The target is an Mth938-like domain-containing protein from Alphaproteobacteria, and the sequence used here may be a single domain of it. The site considered spans several strands, a helical stretch and the adjoining loops, and the binder is an antibody Fv.

Target sequence: MSEDKTQIIDLLKTSNKKPTVIRNHSEKGFFVDNRLYQHSIIIDTFSVRKWKLRNKKIEESDFNFLDNLNSYPELVLLGVGNIIEEPFFEIRSKMSKLSIPIEIMTTPAACRTWNVLLSEGRNSLACIKHEY

Starting design: VH: QVQLQESGPGLVKPSETLSLTCAVSGYFVSSLASLGWIRQPPGKGLEWIGSIRSSGSTKYNPSLKSRVTISVDTSKNQFSLKLSSVTAADTAVYYCAGVQGSFGLFDNWGQGTLVTVSS VL: QSVLTQPPSVSAAPGQKVTISCSGSSSNIGDEEVSWYQQLPGTAPKKLIYDDDERPSGIPDRFSGSKSGTSATLGITGLQTGDEADYYCGTIDSSLGIVFGGGTKLEIK

Backbone model:
């Protein structure tokens, strides 16, 4: 069998930076690796950033940070809180225009899914709203 | 481990094109989030020249943009810098470097190669 | 002249502490993460700090980073003669792309 032409490479094997494993989520926030983040987060393989949500409702403009990334991620994981209240058509439309796949789920599901994606070494990014 | 190594002529005549190649090992060049070139004139600081993203899009230092081309050769696992119309002010150590992940700055740097622009 | 301002040099004795400042603006440090690089004489830069205050594996905890507003600081404690080097901050500027500070030479007296 020839090598897979998709060139998916495990970032964890080639870097000396700490992977951003979500250890826990509680009323105080997200415990990622060895640190507590008391806010909504934007997380990639090696970094955690504050997700500055403008309003309680997640909006298209909350994704403007994508314009400044080194590359678009292979997948955006969106944790929307405890329940999925709407279909998020505007956000799905924005991601479609950027050709970025997006998976929308509850915050607990996003935390679990993130750790799976991280263990696979994929270049993924998650935006996770803190709501407990 | 990602390793990067610059190569190219150490001496370039004024008005000609400086051309460098960076060989990447321990990783596929196409899998780094961004690849870039940085230079350092003797005794001076670091200056970003430009970067190429995994998508193929480029971003250049505005002060150099009109003279810079960065490209990738995935079959050779290399990427390159061309800087046209060089002058003595372009004499510097040139580094290639790579970024892992969607955020952040250069993680892995080559050893650097001195390029002198002189008649 | 960089948009990120660092002192040209700092000095201290072995075993002491030093801090190196990096002053920017809302168009760079204020909105973007800061990295710090060590450049030993005759070598390529080596990343000491990423994401404002994180250390790559292999960097001892006597190196620390912090950020407040539009300024960032590299702290080095327990200074050793091998720490004598040039230190650069780096970040992304909204109009200039990737920018580095002018560098700070650390001298161990």
């Amino acid at each position: 069998m020839s090598e897979d032409k998709t060139q998916i490479i495990d970032l964890l094997k080639t870097s000396n930076k700490k992977p951003t494993v979500i250890r826990n989520h509680s009323e105080k926030g997200f415990f990622v690796d060895n640190r507590l983040y008391q806010h909504s987060i934007i997380i990639d393989t090696f970094s955690v950033r504050k997700w500055k949500l403008r309003n309680k409702k997640i909006e298209e403009s909350d994704f403007n940070f994508l314009d400044n990334l080194n590359s678009y991620p292979e997948l955006v994981l969106l944790g929307v809180g405890n329940i999925i209240e709407e279909p998020f058509f505007e956000i799905r439309s924005k991601m479609s225009k950027l050709s970025i796949p997006i998976e929308i789920m509850t915050t607990p599901a996003a935390c679990r899914t993130w750790n799976v994606l991280l263990s696979e070494g994929r270049n993924s990014l998650a935006c996770i709203k803190h709501e407990y | 481990q990602v390793q990067l190594q610059e190569s190219g002529p150490g001496l370039v005549k004024p008005s000609e094109t400086l051309s460098l190649t960076c060989a990447v090992s321990g990783y596929f060049v196409s899998s780094l989030a961004s690849l870039g070139w940085i230079r350092q004139p003797p005794g001076k600081g670091l200056e970003w020249i430009g970067s190429i993203r995994s998508s193929g899009s480029t971003k250049y230092n505005p002060s150099l943009k009109s003279r810079v081309t960065i490209s990738v050769d995935t079959s050779k696992n290399q990427f390159s810098l061309k800087l046209s119309s060089v002058t003595a002010a372009d004499t510097a150590v040139y580094y290639c470097a790579g970024v892992q992940g969607s955020f952040g700055l250069f993680d892995n740097w080559g050893q650097g190669t001195l390029v002198t622009v002189s008649s | 002249q960089s948009v990120l301002t660092q002192p040209p040099s700092v000095s201290a004795a072995p075993g002491q502490k030093v801090t190196i400042s990096c002053s920017g603006s809302s168009s760079n440090i204020g909105d973007e993460e800061v990295s710090w690089y060590q450049q030993l004489p005759g070598t390529a830069p080596k990343k000491l700090i990423y994401d404002d205050d994180e250390r790559p594996s292999g960097i001892p905890d006597r190196f620390s980073g912090s950020k407040s507003g539009t300024s960032a600081t590299l702290g080095i404690t327990g200074l050793q003669t091998g720490d004598e080097a040039d230190y650069y901050c780096g970040t992304i500027d909204s109009s200039l792309g990737i920018v580095f500070g002018g560098g700070t030479k650390l001298e161990i007296k």

No binder described here has been made or assayed, and all structures and binding effects are computational predictions. Numbering is sequential along each chain. Binder residues carry the prefix VH or VL, while unprefixed residues belong to the target. Each mutant is compared with the parent, meaning the best design up to that point.

In the starting design, CDR-H3 lies against target residues D44, L69 and N70, with VH F103 among I42, F65, L69 and L125. Acidic VL residues face K18, R35 and R49.

VH G101A, in CDR-H3, weakens predicted affinity for the target. The backbone hydrogen bond to N70 survives, but the pose shifts, and VH F103 loses its packing against I42 and its backbone hydrogen bond to D44. Even a methyl group may be enough to unseat this loop. The glycine is kept.

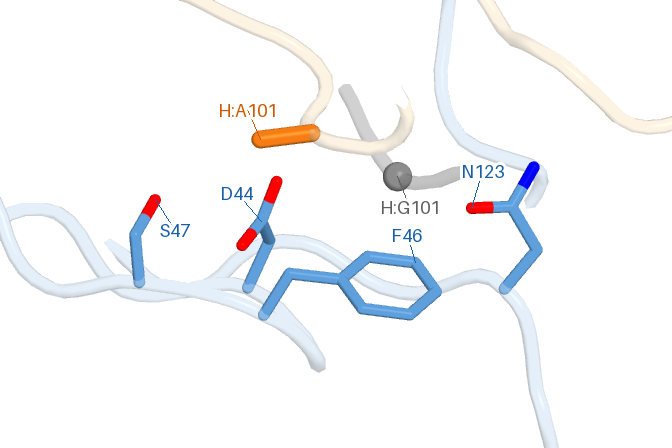
VH G101A near target D44, F46, S47 and N123, with the old side chain in gray, the new in orange and target residues in blue. Throughout, dashed lines are the polar contacts of just the one model drawn; the text follows the consensus of the predictions, so the two can differ.

The mutant containing VH S102G is predicted to bind more loosely. The serine hydrogen-bonds to N123 and packs against L69, while its backbone engages D44 and N70. With glycine, no reliable pose emerges, so contacts cannot be compared, although a lost side chain and a more flexible loop are plausible causes. The parent is unchanged.

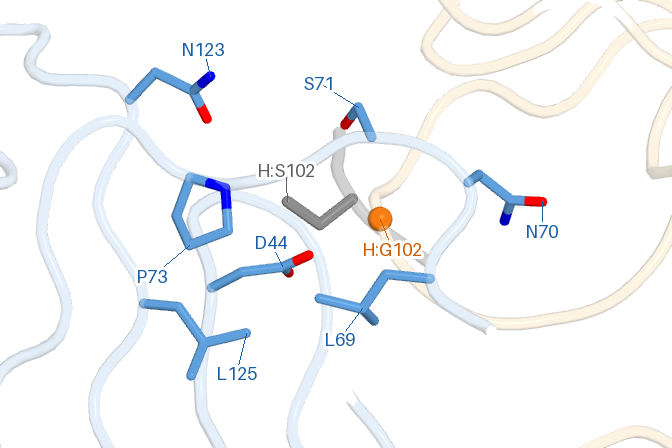
VH S102G with target D44, L69, N70 and N123.

VH S102R is expected to improve binding. Arginine retains the contacts with L69, N70 and N123, and adds a salt bridge to D44, packing against P73 and a hydrogen bond to the S71 backbone. Its long aliphatic stem and charged tip appear to suit this mixed surface. The pose also shifts, bringing VL D31 to R54 and VL I92 to N68, while separating VH D107 from K17. This mutant becomes the parent.

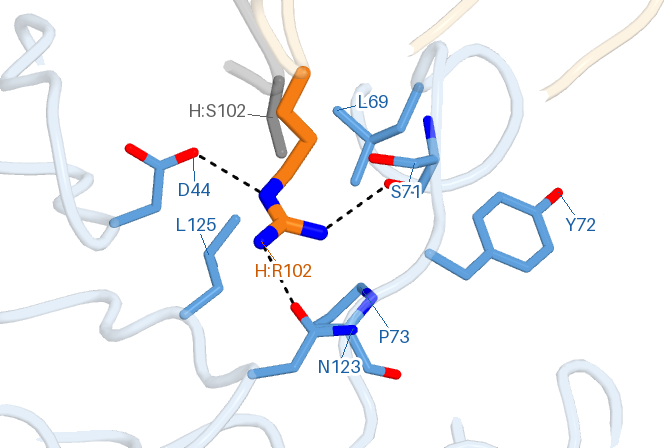
VH S102R with target D44, L69, S71, P73 and N123.

For VL I98R, in CDR-L3, computed affinity goes up. Isoleucine makes no persistent contact, whereas arginine reaches the N68 backbone and N70 with hydrogen bonds. A long donor side chain seems well matched to these acceptors, even though VL E32 loses its bond to N68. The substitution is carried forward.

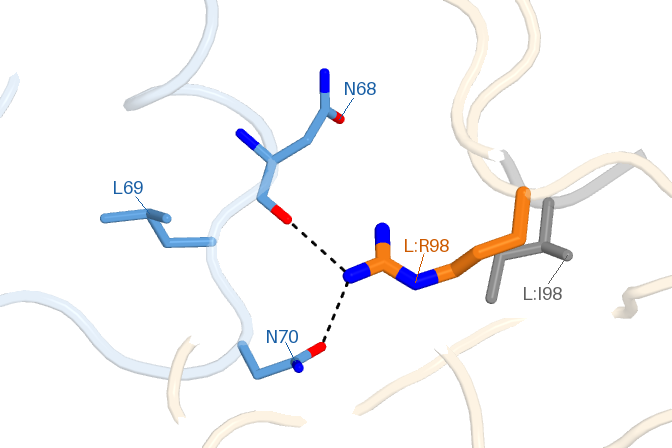
VL I98R with target N68, L69 and N70.

Against the target, the VH R102N mutant is predicted to perform worse than the parent. Asparagine hydrogen-bonds to D44, S71 and N123, but gives up the salt bridge and the packing against P73. Neutral hydrogen bonds apparently cannot replace the charge and reach of arginine, which is retained.

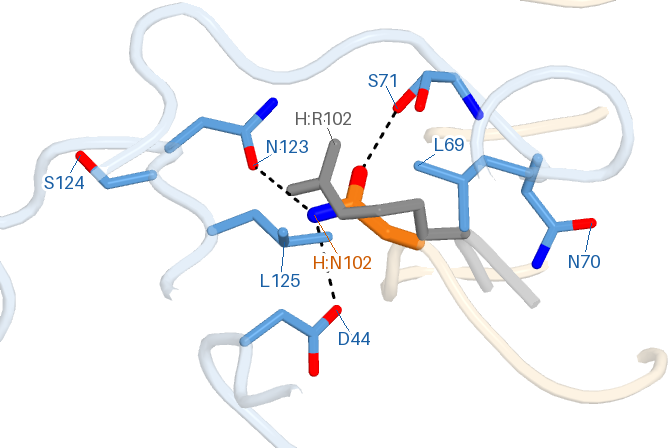
VH R102N with target D44, L69, N70, S71 and N123.

According to the model, VH G104V probably lowers affinity by a large margin. This CDR-H3 position keeps its backbone hydrogen bond to N70, but neighbouring VH F103 loses its own. A branched side chain may crowd the loop or restrict a conformation open to glycine, though the contacts alone hardly explain so large a loss. The mutant is set aside.

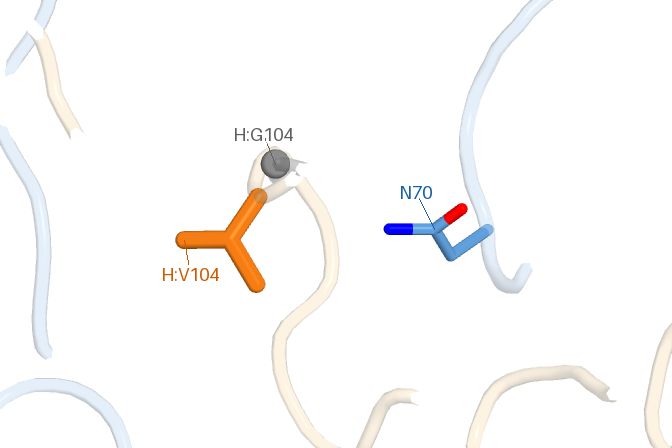
VH G104V beside target N70, with the old binder laid onto the new pose.

VL R98Y weakens the modelled affinity. Tyrosine still hydrogen-bonds to N70 but not to the N68 backbone, and in CDR-H2, VH R53 and VH K59 lose their bonds to the D67 backbone. A rigid ring with a lone hydroxyl probably serves this loop less well than a flexible guanidinium side chain. Arginine stays.

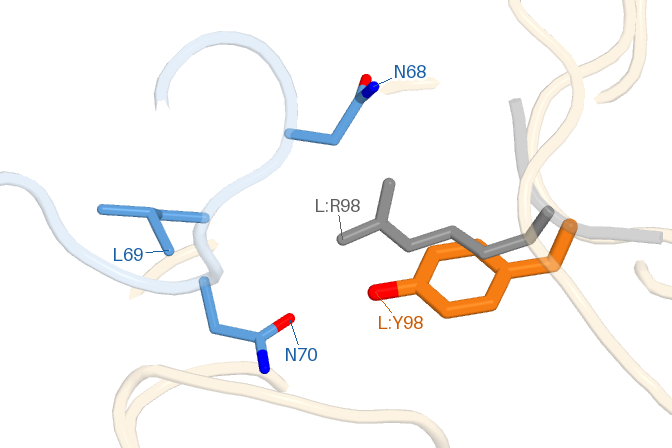
VL R98Y with target N68, L69 and N70.

The mutant containing VH K59I + VL E33D is predicted to bind about as tightly as the parent. Isoleucine trades hydrogen bonds to the D67 backbone and N68 for packing against N68. In CDR-L1, the shorter aspartate only grazes R49, but VL E32 takes over the salt bridge. Such compensation may explain the neutral result, although the individual effects are unresolved. Neither substitution is adopted.

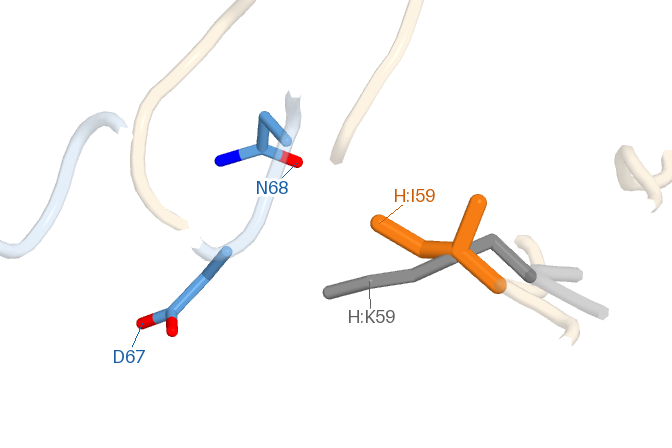
VH K59I with target D67 and N68.

VL G30W, in CDR-L1, is expected to strengthen binding. The glycine backbone hydrogen-bonds to K52, whereas tryptophan makes only glancing contact with R54. Elsewhere, VL D31 gains a hydrogen bond to N64, and VH R102 and VH F103 pack against D44. The benefit may therefore be partly indirect, since the ring's own contact explains little. This mutant is the new parent.

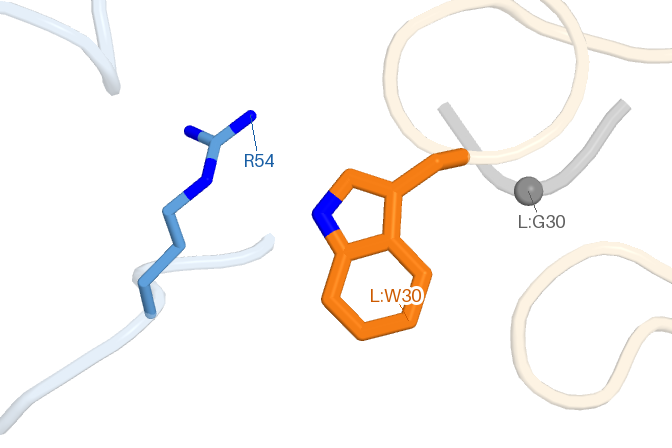
VL G30W beside target R54.

With VH S54N + VH Q100E, computed affinity rises. Neither position has a persistent contact in the parent, and the new residues merely brush S71 and K17, respectively. VH S34 gains a hydrogen bond to N70, and the VL W30 backbone gains one to R54. Glutamate may complement the charge of K17, but neither substitution can be credited separately. Both are carried forward.

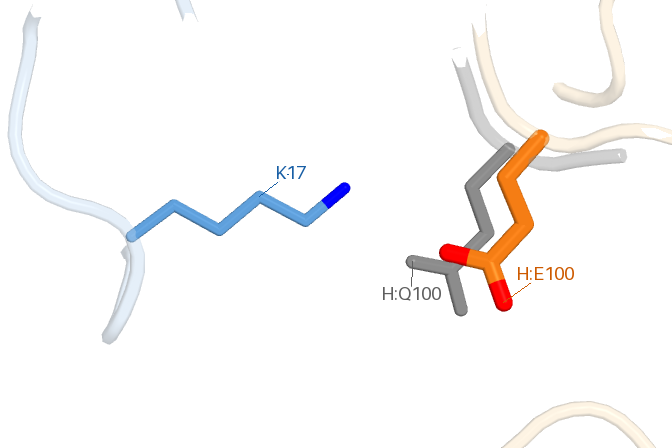
VH Q100E beside target K17.

The VL W30G + VL D31A mutant is predicted to perform far worse than the parent. In the parent, tryptophan now packs against R54, while aspartate forms a salt bridge with R54 and a hydrogen bond with N64. Neither replacement maintains contact with the target, which suggests that this part of CDR-L1 is an important anchor. Both parental residues are kept.

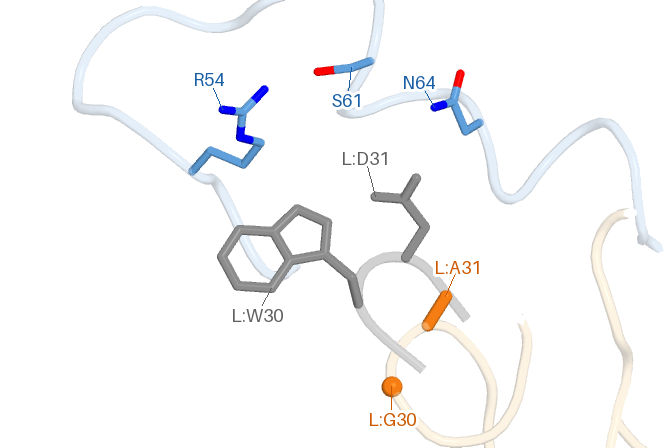
VL W30G + VL D31A with target R54, S61 and N64.

In the model, VL D31E probably lowers affinity. Glutamate preserves the salt bridge to R54 but loses the hydrogen bond and packing with N64, and the VL W30 backbone releases R54. Charge alone thus seems insufficient, with the shorter aspartate better placed to serve both partners. The parent stands.

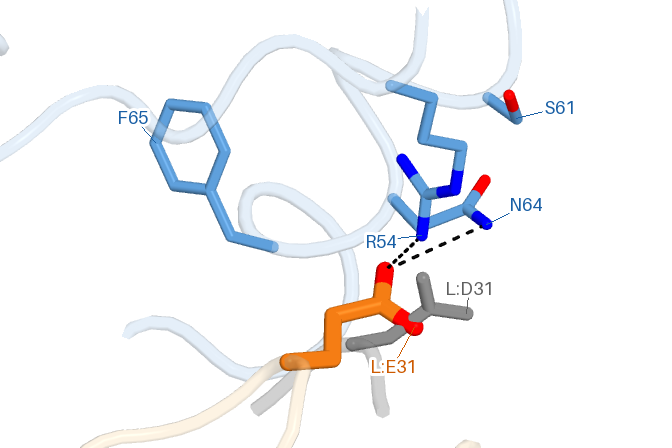
VL D31E with target R54, S61, N64 and F65.

VH R102S greatly weakens predicted affinity. Serine hydrogen-bonds to N70 and S71, but the contacts with D44, L69, P73 and N123 disappear, as does the hold of VL W30 on R54. The reversion supports the inference that length and positive charge matter here, and arginine is retained.

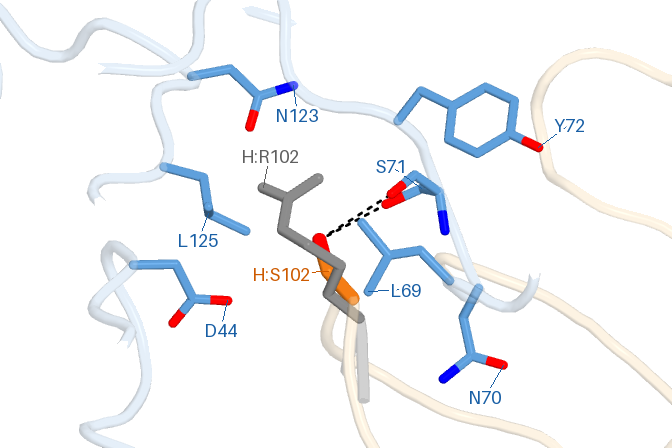
VH R102S with target D44, L69, N70, S71 and N123.

The mutant containing VL W30G is predicted to bind more loosely. Packing and backbone hydrogen bonding to R54 vanish, the pose shifts, and VH F103 withdraws from I42 and D44. Tryptophan therefore appears to contribute in its own right, perhaps by steadying the pose. The loss is smaller than when VL D31A accompanies it, implying that the aspartate also contributes. The tryptophan is kept.

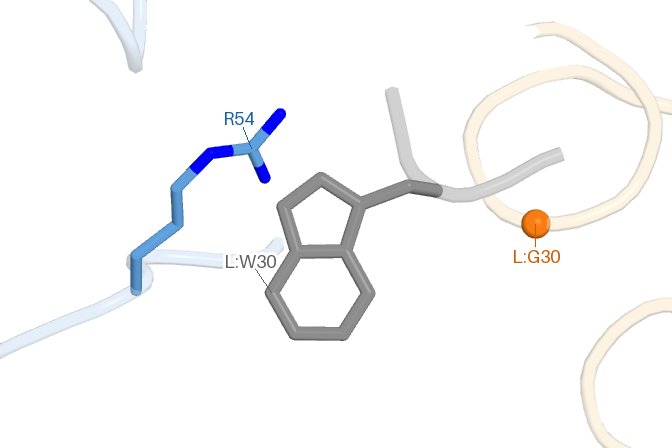
VL W30G beside target R54.

The best design overall carries VH S54N + VH Q100E + VH S102R + VL G30W + VL I98R. Its interface is modelled with confidence, and it is predicted to bind far better than the starting design.

Final design: VH: QVQLQESGPGLVKPSETLSLTCAVSGYFVSSLASLGWIRQPPGKGLEWIGSIRNSGSTKYNPSLKSRVTISVDTSKNQFSLKLSSVTAADTAVYYCAGVEGRFGLFDNWGQGTLVTVSS VL: QSVLTQPPSVSAAPGQKVTISCSGSSSNIWDEEVSWYQQLPGTAPKKLIYDDDERPSGIPDRFSGSKSGTSATLGITGLQTGDEADYYCGTIDSSLGRVFGGGTKLEIK

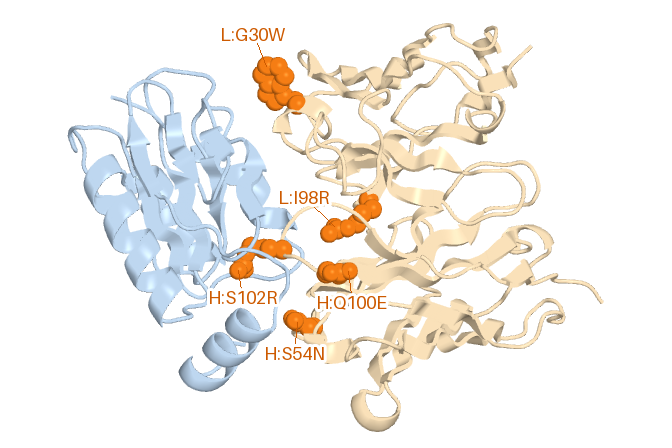
The final complex, with the target in pale blue, the binder in pale orange and the side chains that differ from the start as orange spheres.

Taken together, the predictions favor an interface centred on target N70 and D44. They call for a long, positive side chain at VH 102 to pair with D44 and lie along L69 and P73, glycines at VH 101 and VH 104, and a long hydrogen-bond donor at VL 98 facing N68 and N70. VH F103 fills the hydrophobic patch of I42, F65, L69 and L125, although it is never varied. At R54 and N64, the predictions favor tryptophan at VL 30 beside a short acid at VL 31, with further acidic VL residues facing R35, R49, K50 and K52. They disfavor added bulk at the two CDR-H3 glycines, short neutral residues at VH 102, isoleucine or tyrosine at VL 98, and either removing the VL 30 side chain or lengthening the acid at VL 31.